User: Here are the target, an ANTAR domain-containing protein from Nocardia, and an antibody Fv.

Target: MIEQAKGVLMWMYGLNAEQAFKVLVWRSQDANIKLRDIAAQVIEDLRLLPPPDPKTSAVFDHLLLNGHERLVCDHESRSAARLDLQ

Starting Fv: VH: QVQLVQSGAEVKKPGASVKVSCKASGYSLLDDGINWVRQATGQGLEWMGGMDALLGYAGYAQKFQGRVTMTTNTAISTAYMELSSLRSEDTAVYYCVREVLYIEDDRVSFYLDPWGQGTLVTVSS VL: QSVLTQPPSASGTPGQRVTISCSGSSSKIEYYAISWYQQLPGTAPKLLIYSNNKRPSGVPDRFSGSKSGTSASLAIGGLQSEDEADYYCAALLGRLGGGFVFGGGTRLTVL

A model of the two together, with the target as the first chain:
Amino acid sequence: MIEQAKGVLMWMYGLNAEQAFKVLVWRSQDANIKLRDIAAQVIEDLRLLPPPDPKTSAVFDHLLLNGHERLVCDHESRSAARLDLQ
Amino acid sequence: QVQLVQSGAEVKKPGASVKVSCKASGYSLLDDGINWVRQATGQGLEWMGGMDALLGYAGYAQKFQGRVTMTTNTAISTAYMELSSLRSEDTAVYYCVREVLYIEDDRVSFYLDPWGQGTLVTVSS
Amino acid sequence: QSVLTQPPSASGTPGQRVTISCSGSSSKIEYYAISWYQQLPGTAPKLLIYSNNKRPSGVPDRFSGSKSGTSASLAIGGLQSEDEADYYCAALLGRLGGGFVFGGGTRLTVL
Repeated sequence: MIEQAKGVLMWMYGLNAEQAFKVLVWRSQDANIKLRDIAAQVIEDLRLLPPPDPKTSAVFDHLLLNGHERLVCDHESRSAARLDLQ
Repeated sequence: QVQLVQSGAEVKKPGASVKVSCKASGYSLLDDGINWVRQATGQGLEWMGGMDALLGYAGYAQKFQGRVTMTTNTAISTAYMELSSLRSEDTAVYYCVREVLYIEDDRVSFYLDPWGQGTLVTVSS
Repeated sequence: QSVLTQPPSASGTPGQRVTISCSGSSSKIEYYAISWYQQLPGTAPKLLIYSNNKRPSGVPDRFSGSKSGTSASLAIGGLQSEDEADYYCAALLGRLGGGFVFGGGTRLTVL
């Protein structure tokens, strides 16, 4: 749960993992609520957000489905490193 | 070995500003924040504020809000506390201290260790 | 207004057990961890106890802490002359909120 919440904060705010963890830690201490419960609330509250627009989802689908290709030999990784940005 | 070494004593007139430095060794200022605590002669400890370089956040005690600025230069491992519009009641020893995170039973807290040696700031006419 | 209240002084003779109290003025203190700091004459404070009852490495086991509700206590067993110092309790009320607060301190005299 904590690692899941860190991942959300990392993407949403452009934080690195250490920064994301410290945000959760500070909110936990400030509210006097267990760290796991703060993290669970972050994940639960994602359901209050609208779904991503179709274009964003399509870009992510491509990244996800072809990510293994960026881990293998040079020619394939070069193609896969480009993102189609708006 | 974690160590905090502060700049030397200062004598100031009322209305001036003072900037105290605190050089950290044995750890990175990106790992743990620095707090500032002062103590007037014969008096208790008074928390002034804290600075976290990783998050870029400084929080100040309400009493000092508007007069204090806490910063860091992580390249030289040094934290700074600047107090402006000095008054005679600001005469005190100023300590920097590392805040250390711990988690127990999934609850988060911090303690203060180690402390710098202190910097005497005297405000007089 | 004091958030943490300590007696201004305490005393004992070598070998005795002495306790120093720390009373919170708010129910919030029940939920926050207490730390204790020793300040020998002319020196910076030193961490003695954290998380209510934990000793950092290097602190003798004759120092112990406890907390019940909004009250905390530091106990010093086998009192020694070098224990003559000021003792402060502290709590972190909120990293974004109230910050650290210290008790007024207790001056321990060893007779």

Where do they meet?

Reply: Mainly along the target's helical stretch from E18 to D30, the N32–K34 loop, and L35 and R36 beyond it. HC and LC mark the antibody's heavy and light chains, each numbered sequentially; unmarked residues are the target's. All structures and binding effects here are computed estimates that only experiments could confirm.

User: How is the thermodynamic favourability of binding affected by HC L55→D with HC L101→W?

Reply: It is predicted to go down sharply. HC L55, in CDR-H2, lies against Q19, K22 and W26, and HC L101, in CDR-H3, against V25. The variant has no reliable pose, but burying a charge or adding bulk at these nonpolar contacts could be costly.

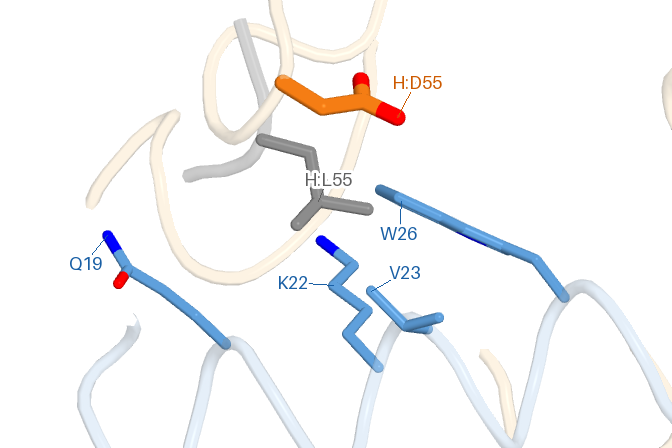
HC L55→D beside Q19, K22, V23 and W26, with the old side chain gray, the new one orange and target residues blue. In every panel, a dashed line is a polar contact in that particular model; only those that persist from model to model count as bonds in the text.

User: Explain briefly how HC D31→Q, HC R107→W, LC Y31→R and LC R95→H change binding.

Reply: They boost predicted binding, making this the running best. HC W107 trades arginine's hydrogen bond to the N32 backbone for contact across N32, I33 and K34, plausibly helped by its broad ring and the absence of a positive charge beside lysine. LC H95 keeps the backbone hydrogen bond to D30 but loses the one to Q29. HC Q31 and LC R31 now only graze K22 and N32, respectively, and CDR-H2 loses contact with W26. No single substitution can claim the gain.

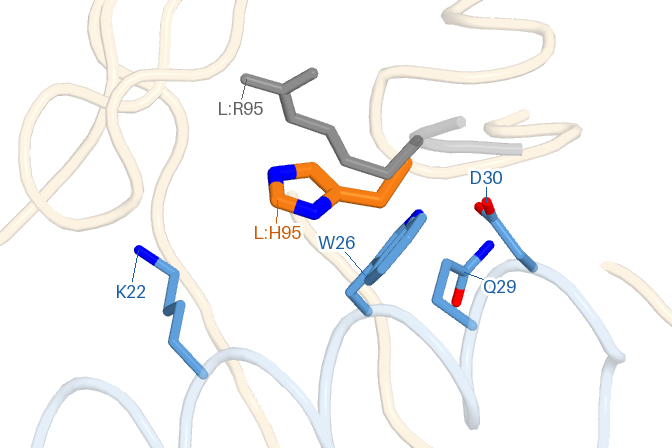
LC R95→H beside K22, W26, Q29 and D30.

User: Could HC L101→Q, HC F110→D and LC R31→Y cost the binder some grip?

Reply: No, the modelled grip tightens, and this becomes the running best. The restored LC Y31 rests on N32 again, HC Q101 still meets V25, and HC D52, L55 and Y57 regain W26. These contacts may outweigh the loss at HC 110, where aspartate gives up V25 and just brushes Q29.

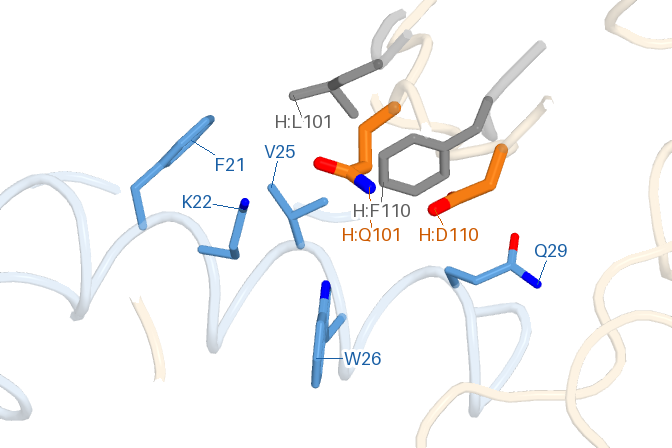
HC L101→Q and HC F110→D beside F21, K22, V25, W26 and Q29.

User: How does binding favourability respond to HC Y57→I, HC D105→E and LC L92→I?

Reply: It falls steeply in the prediction. HC I57 still touches W26, but HC D52 and L55 no longer do, so the aromatic ring may help organise that patch. LC I92, in CDR-L3, stays against Q29 but loses the backbone hydrogen bond. HC 105 hardly reaches K34 with either acid.

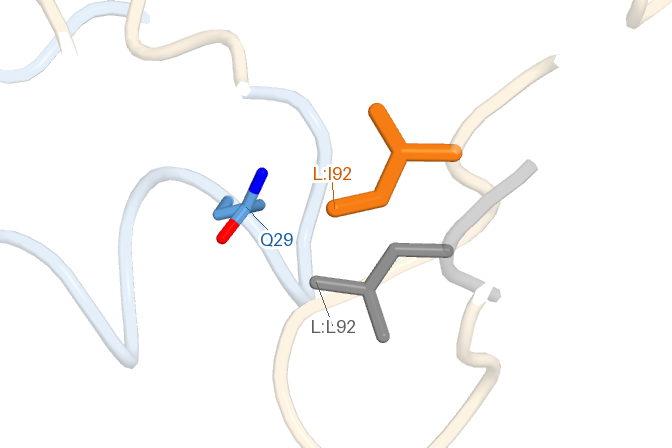
LC L92→I beside Q29.

User: What do HC L55→W, HC W107→Q and LC Y31→T do?

Reply: They severely erode expected binding. No dependable pose emerges. Tryptophan may crowd leucine's place among Q19, K22, V23 and W26, while the other substitutions strip away the rings that meet N32.

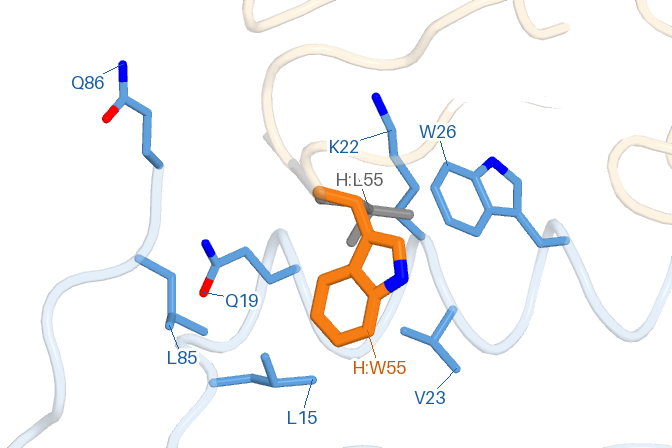
HC L55→W beside L15, Q19, K22, V23, W26, L85 and Q86.

User: Could HC Y57→F, HC V108→S and LC L92→F loosen the hold?

Reply: Yes, the predicted grip loosens. HC S108 gains a hydrogen bond to Q29 but gives up valine's contacts with V25 and S28, probably a poor exchange for nonpolar packing. HC F57 keeps W26, while LC F92 loses the backbone hydrogen bond to Q29.

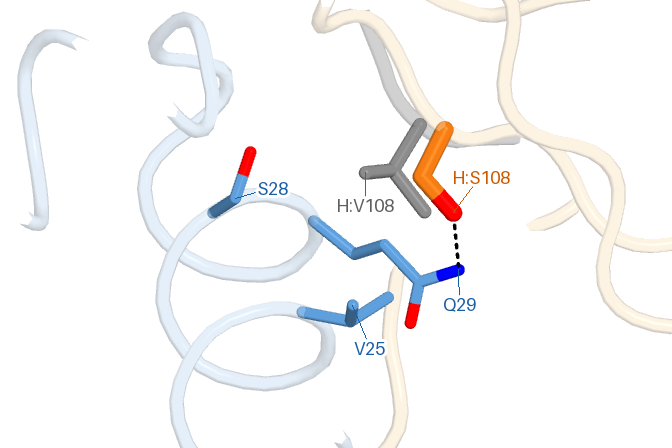
HC V108→S beside V25, S28 and Q29.

User: What happens to favourability with HC L55→F and LC L92→M?

Reply: The computed favourability drops a long way. HC F55 touches the same residues as leucine, so its contacts explain little. LC M92 loses the backbone hydrogen bond to Q29, and LC Y32 and H95 lose hydrogen bonds to D30, suggesting the light chain sits less well.

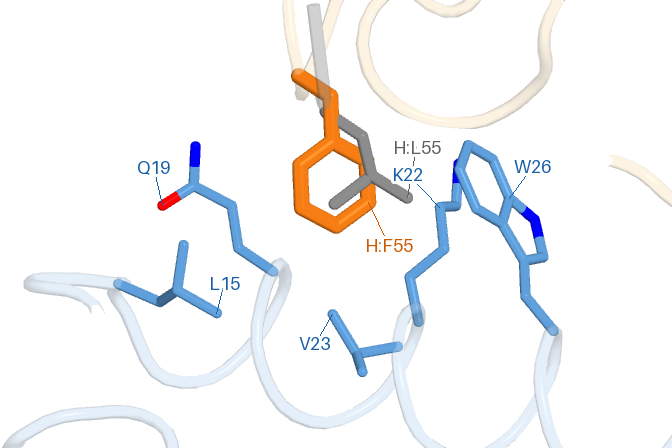
HC L55→F beside L15, Q19, K22, V23 and W26.

User: Briefly, how do HC Y57→I and HC D106→Q change binding?

Reply: They erode modelled binding heavily. HC Q106 keeps the backbone-to-backbone hydrogen bond with L35 and gains one to R36's backbone, but a neutral amide cannot keep the salt bridge with R36. That charge pairing may matter, although HC I57, still touching W26, also appears in an earlier, much weaker prediction.

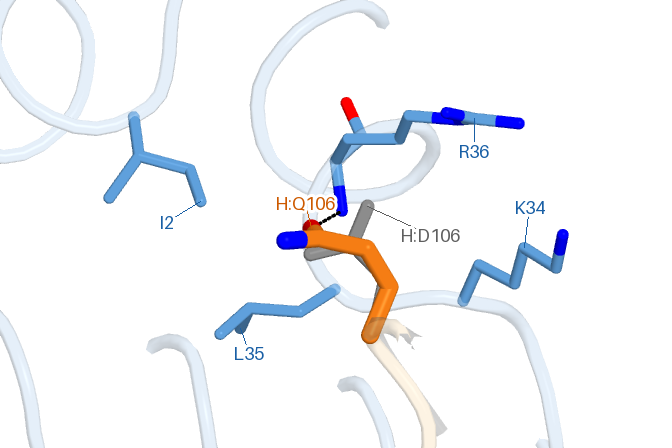
HC D106→Q beside I2, K34, L35 and R36.

User: Might HC L55→S and HC D110→H cost some grip?

Reply: Yes, a great deal, by prediction. Serine is probably too small and polar to cover V23 and W26 as leucine does. HC D110 has little contact to lose, and without a trustworthy pose, histidine's role is unclear.

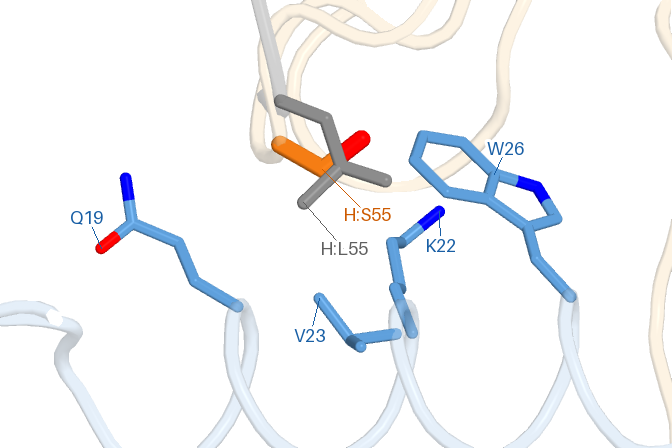
HC L55→S beside Q19, K22, V23 and W26.

User: How is favourability affected by HC L55→M, HC Y57→S, HC Q101→Y and HC I103→H?

Reply: It is expected to go far down. The model cannot place this variant convincingly. It alters both the CDR-H2 residues covering W26 and the CDR-H3 residues meeting V25 and F21, so it may disturb much of the helix's nonpolar contact at once.

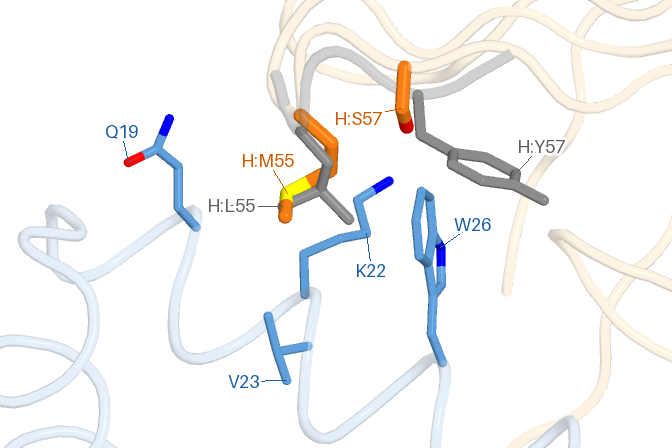
HC L55→M and HC Y57→S beside Q19, K22, V23 and W26.

User: Sum up the effect of HC Y57→F, HC W107→R, LC Y31→S and LC L92→D.

Reply: They greatly erode predicted binding, leaving no settled pose. HC R107 is tolerated in the starting design, but here the LC Y31 ring beside N32 goes too. LC D92 also puts a negative charge against Q29, perhaps uncomfortably near D30.

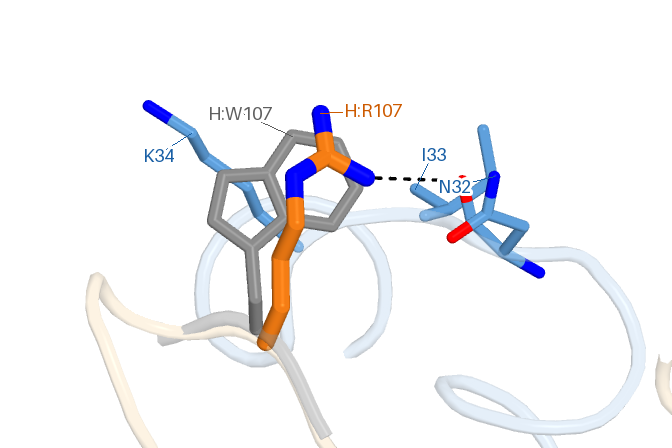
HC W107→R beside N32, I33 and K34.

User: Could HC L54→G, LC L92→D and LC H95→R weaken the grip?

Reply: Yes, the computed grip loosens drastically. Glycine removes the side chain lying along E18, Q19 and K22. The LC substitutions replace a leucine against Q29 and a histidine that hydrogen-bonds to W26 and D30. With no credible pose, their shares remain unknown.

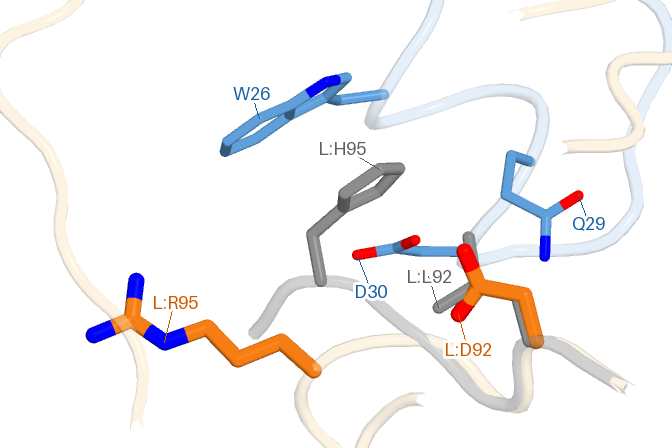
LC H95→R and LC L92→D beside W26, Q29 and D30, with the variant laid onto the running best's pose.

User: Where does favourability go with HC L54→I, HC S109→A, HC D110→E and LC Y32→H?

Reply: Far down, the model predicts. HC I54 retains only contact with Q19, losing E18, K22 and the backbone hydrogen bond, perhaps because it branches closer to the main chain. LC H32 meets N32 instead of bonding to D30's backbone, and HC A109 makes no lasting contact. New hydrogen bonds to Q29 from HC E99, Q101 and E110 apparently do not compensate.

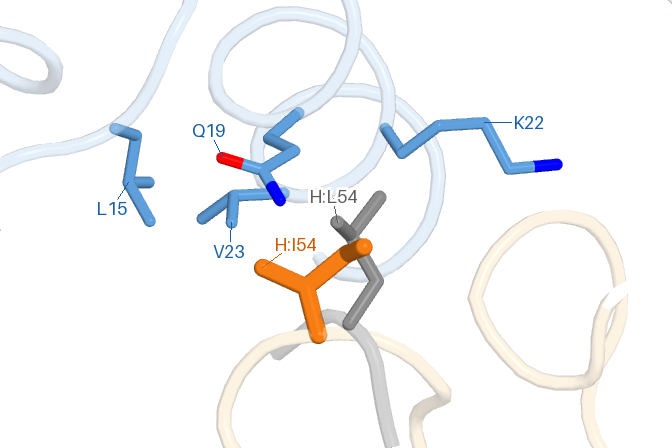
HC L54→I beside L15, Q19, K22 and V23, with the old binder laid onto the new pose.

User: In short, how do HC L55→Y, HC W107→Y and LC L92→T change binding?

Reply: They erode expected binding deeply, and the pose is unresolved. Tyrosine may fit poorly in leucine's place on the helix and cover less of the N32–K34 loop than tryptophan, while threonine offers Q29 less nonpolar surface.

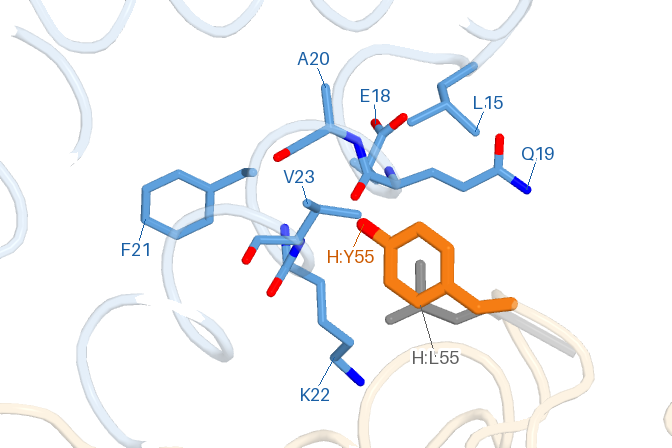
HC L55→Y beside L15 and E18 through V23, with the variant laid onto the running best's pose.

User: Could HC D110→F and LC F100→W cost the binder some grip?

Reply: No, the predicted grip tightens, giving a new running best. The restored HC F110 lies against V25 and Q29, although HC Q101 loses V25. A ring plausibly suits this surface better than aspartate, whose earlier gain may have come from the accompanying substitutions. LC 100 has no steady target contact before or after, but tryptophan could help indirectly.

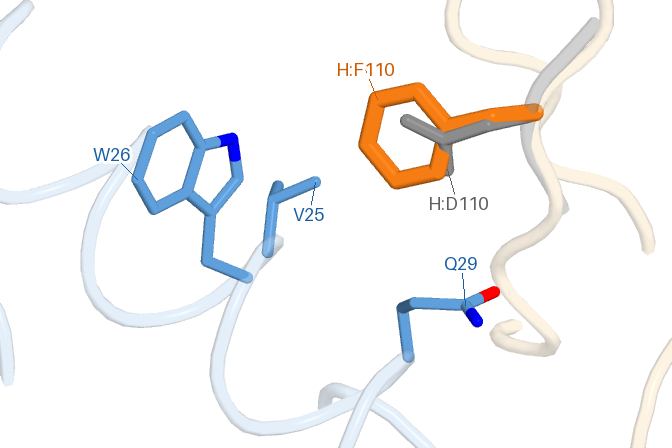
HC D110→F beside V25, W26 and Q29.

User: Which design is best overall?

Reply: That one, which carries HC D31→Q, HC L101→Q, HC R107→W, LC R95→H and LC F100→W relative to the start. Its predicted binding is far better, with moderate confidence in the interface.

Final Fv: VH: QVQLVQSGAEVKKPGASVKVSCKASGYSLLQDGINWVRQATGQGLEWMGGMDALLGYAGYAQKFQGRVTMTTNTAISTAYMELSSLRSEDTAVYYCVREVQYIEDDWVSFYLDPWGQGTLVTVSS VL: QSVLTQPPSASGTPGQRVTISCSGSSSKIEYYAISWYQQLPGTAPKLLIYSNNKRPSGVPDRFSGSKSGTSASLAIGGLQSEDEADYYCAALLGHLGGGWVFGGGTRLTVL

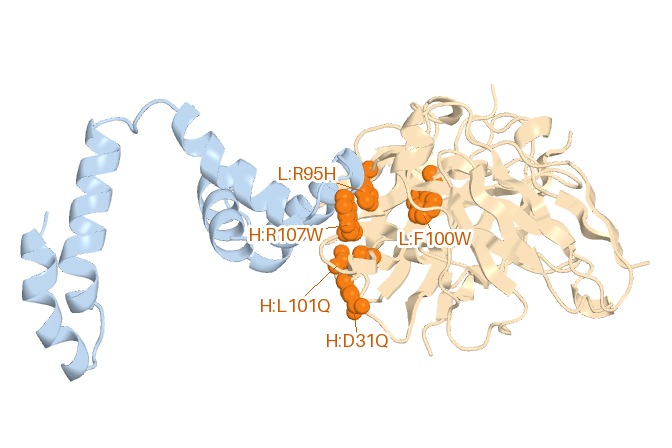
The final complex, with the target pale blue, the binder pale orange and side chains that differ from the start as orange spheres.

User: What does this target want from a binder?

Reply: The predictions favour nonpolar cover along the helix: leucines at HC 54 and 55 against Q19 and K22, HC Y57 on W26, HC I103 on F21, and HC V108 and F110 on V25 and Q29. The loop seems to suit aromatic rings, HC W107 across N32–K34 and LC Y31 at N32.

They also favour acids at HC 52 and 106, paired with K22 and R36, and hydrogen bonds from LC L92's backbone to Q29 and from LC Y32, H95 and L96 to D30.

They disfavour trading nonpolar contact or a salt bridge for extra hydrogen bonds. Every variant replacing HC L54, L55 or Y57, or LC L92, fares worse, even with similar side chains. Substitutions always come in groups here, so each individual preference remains an inference.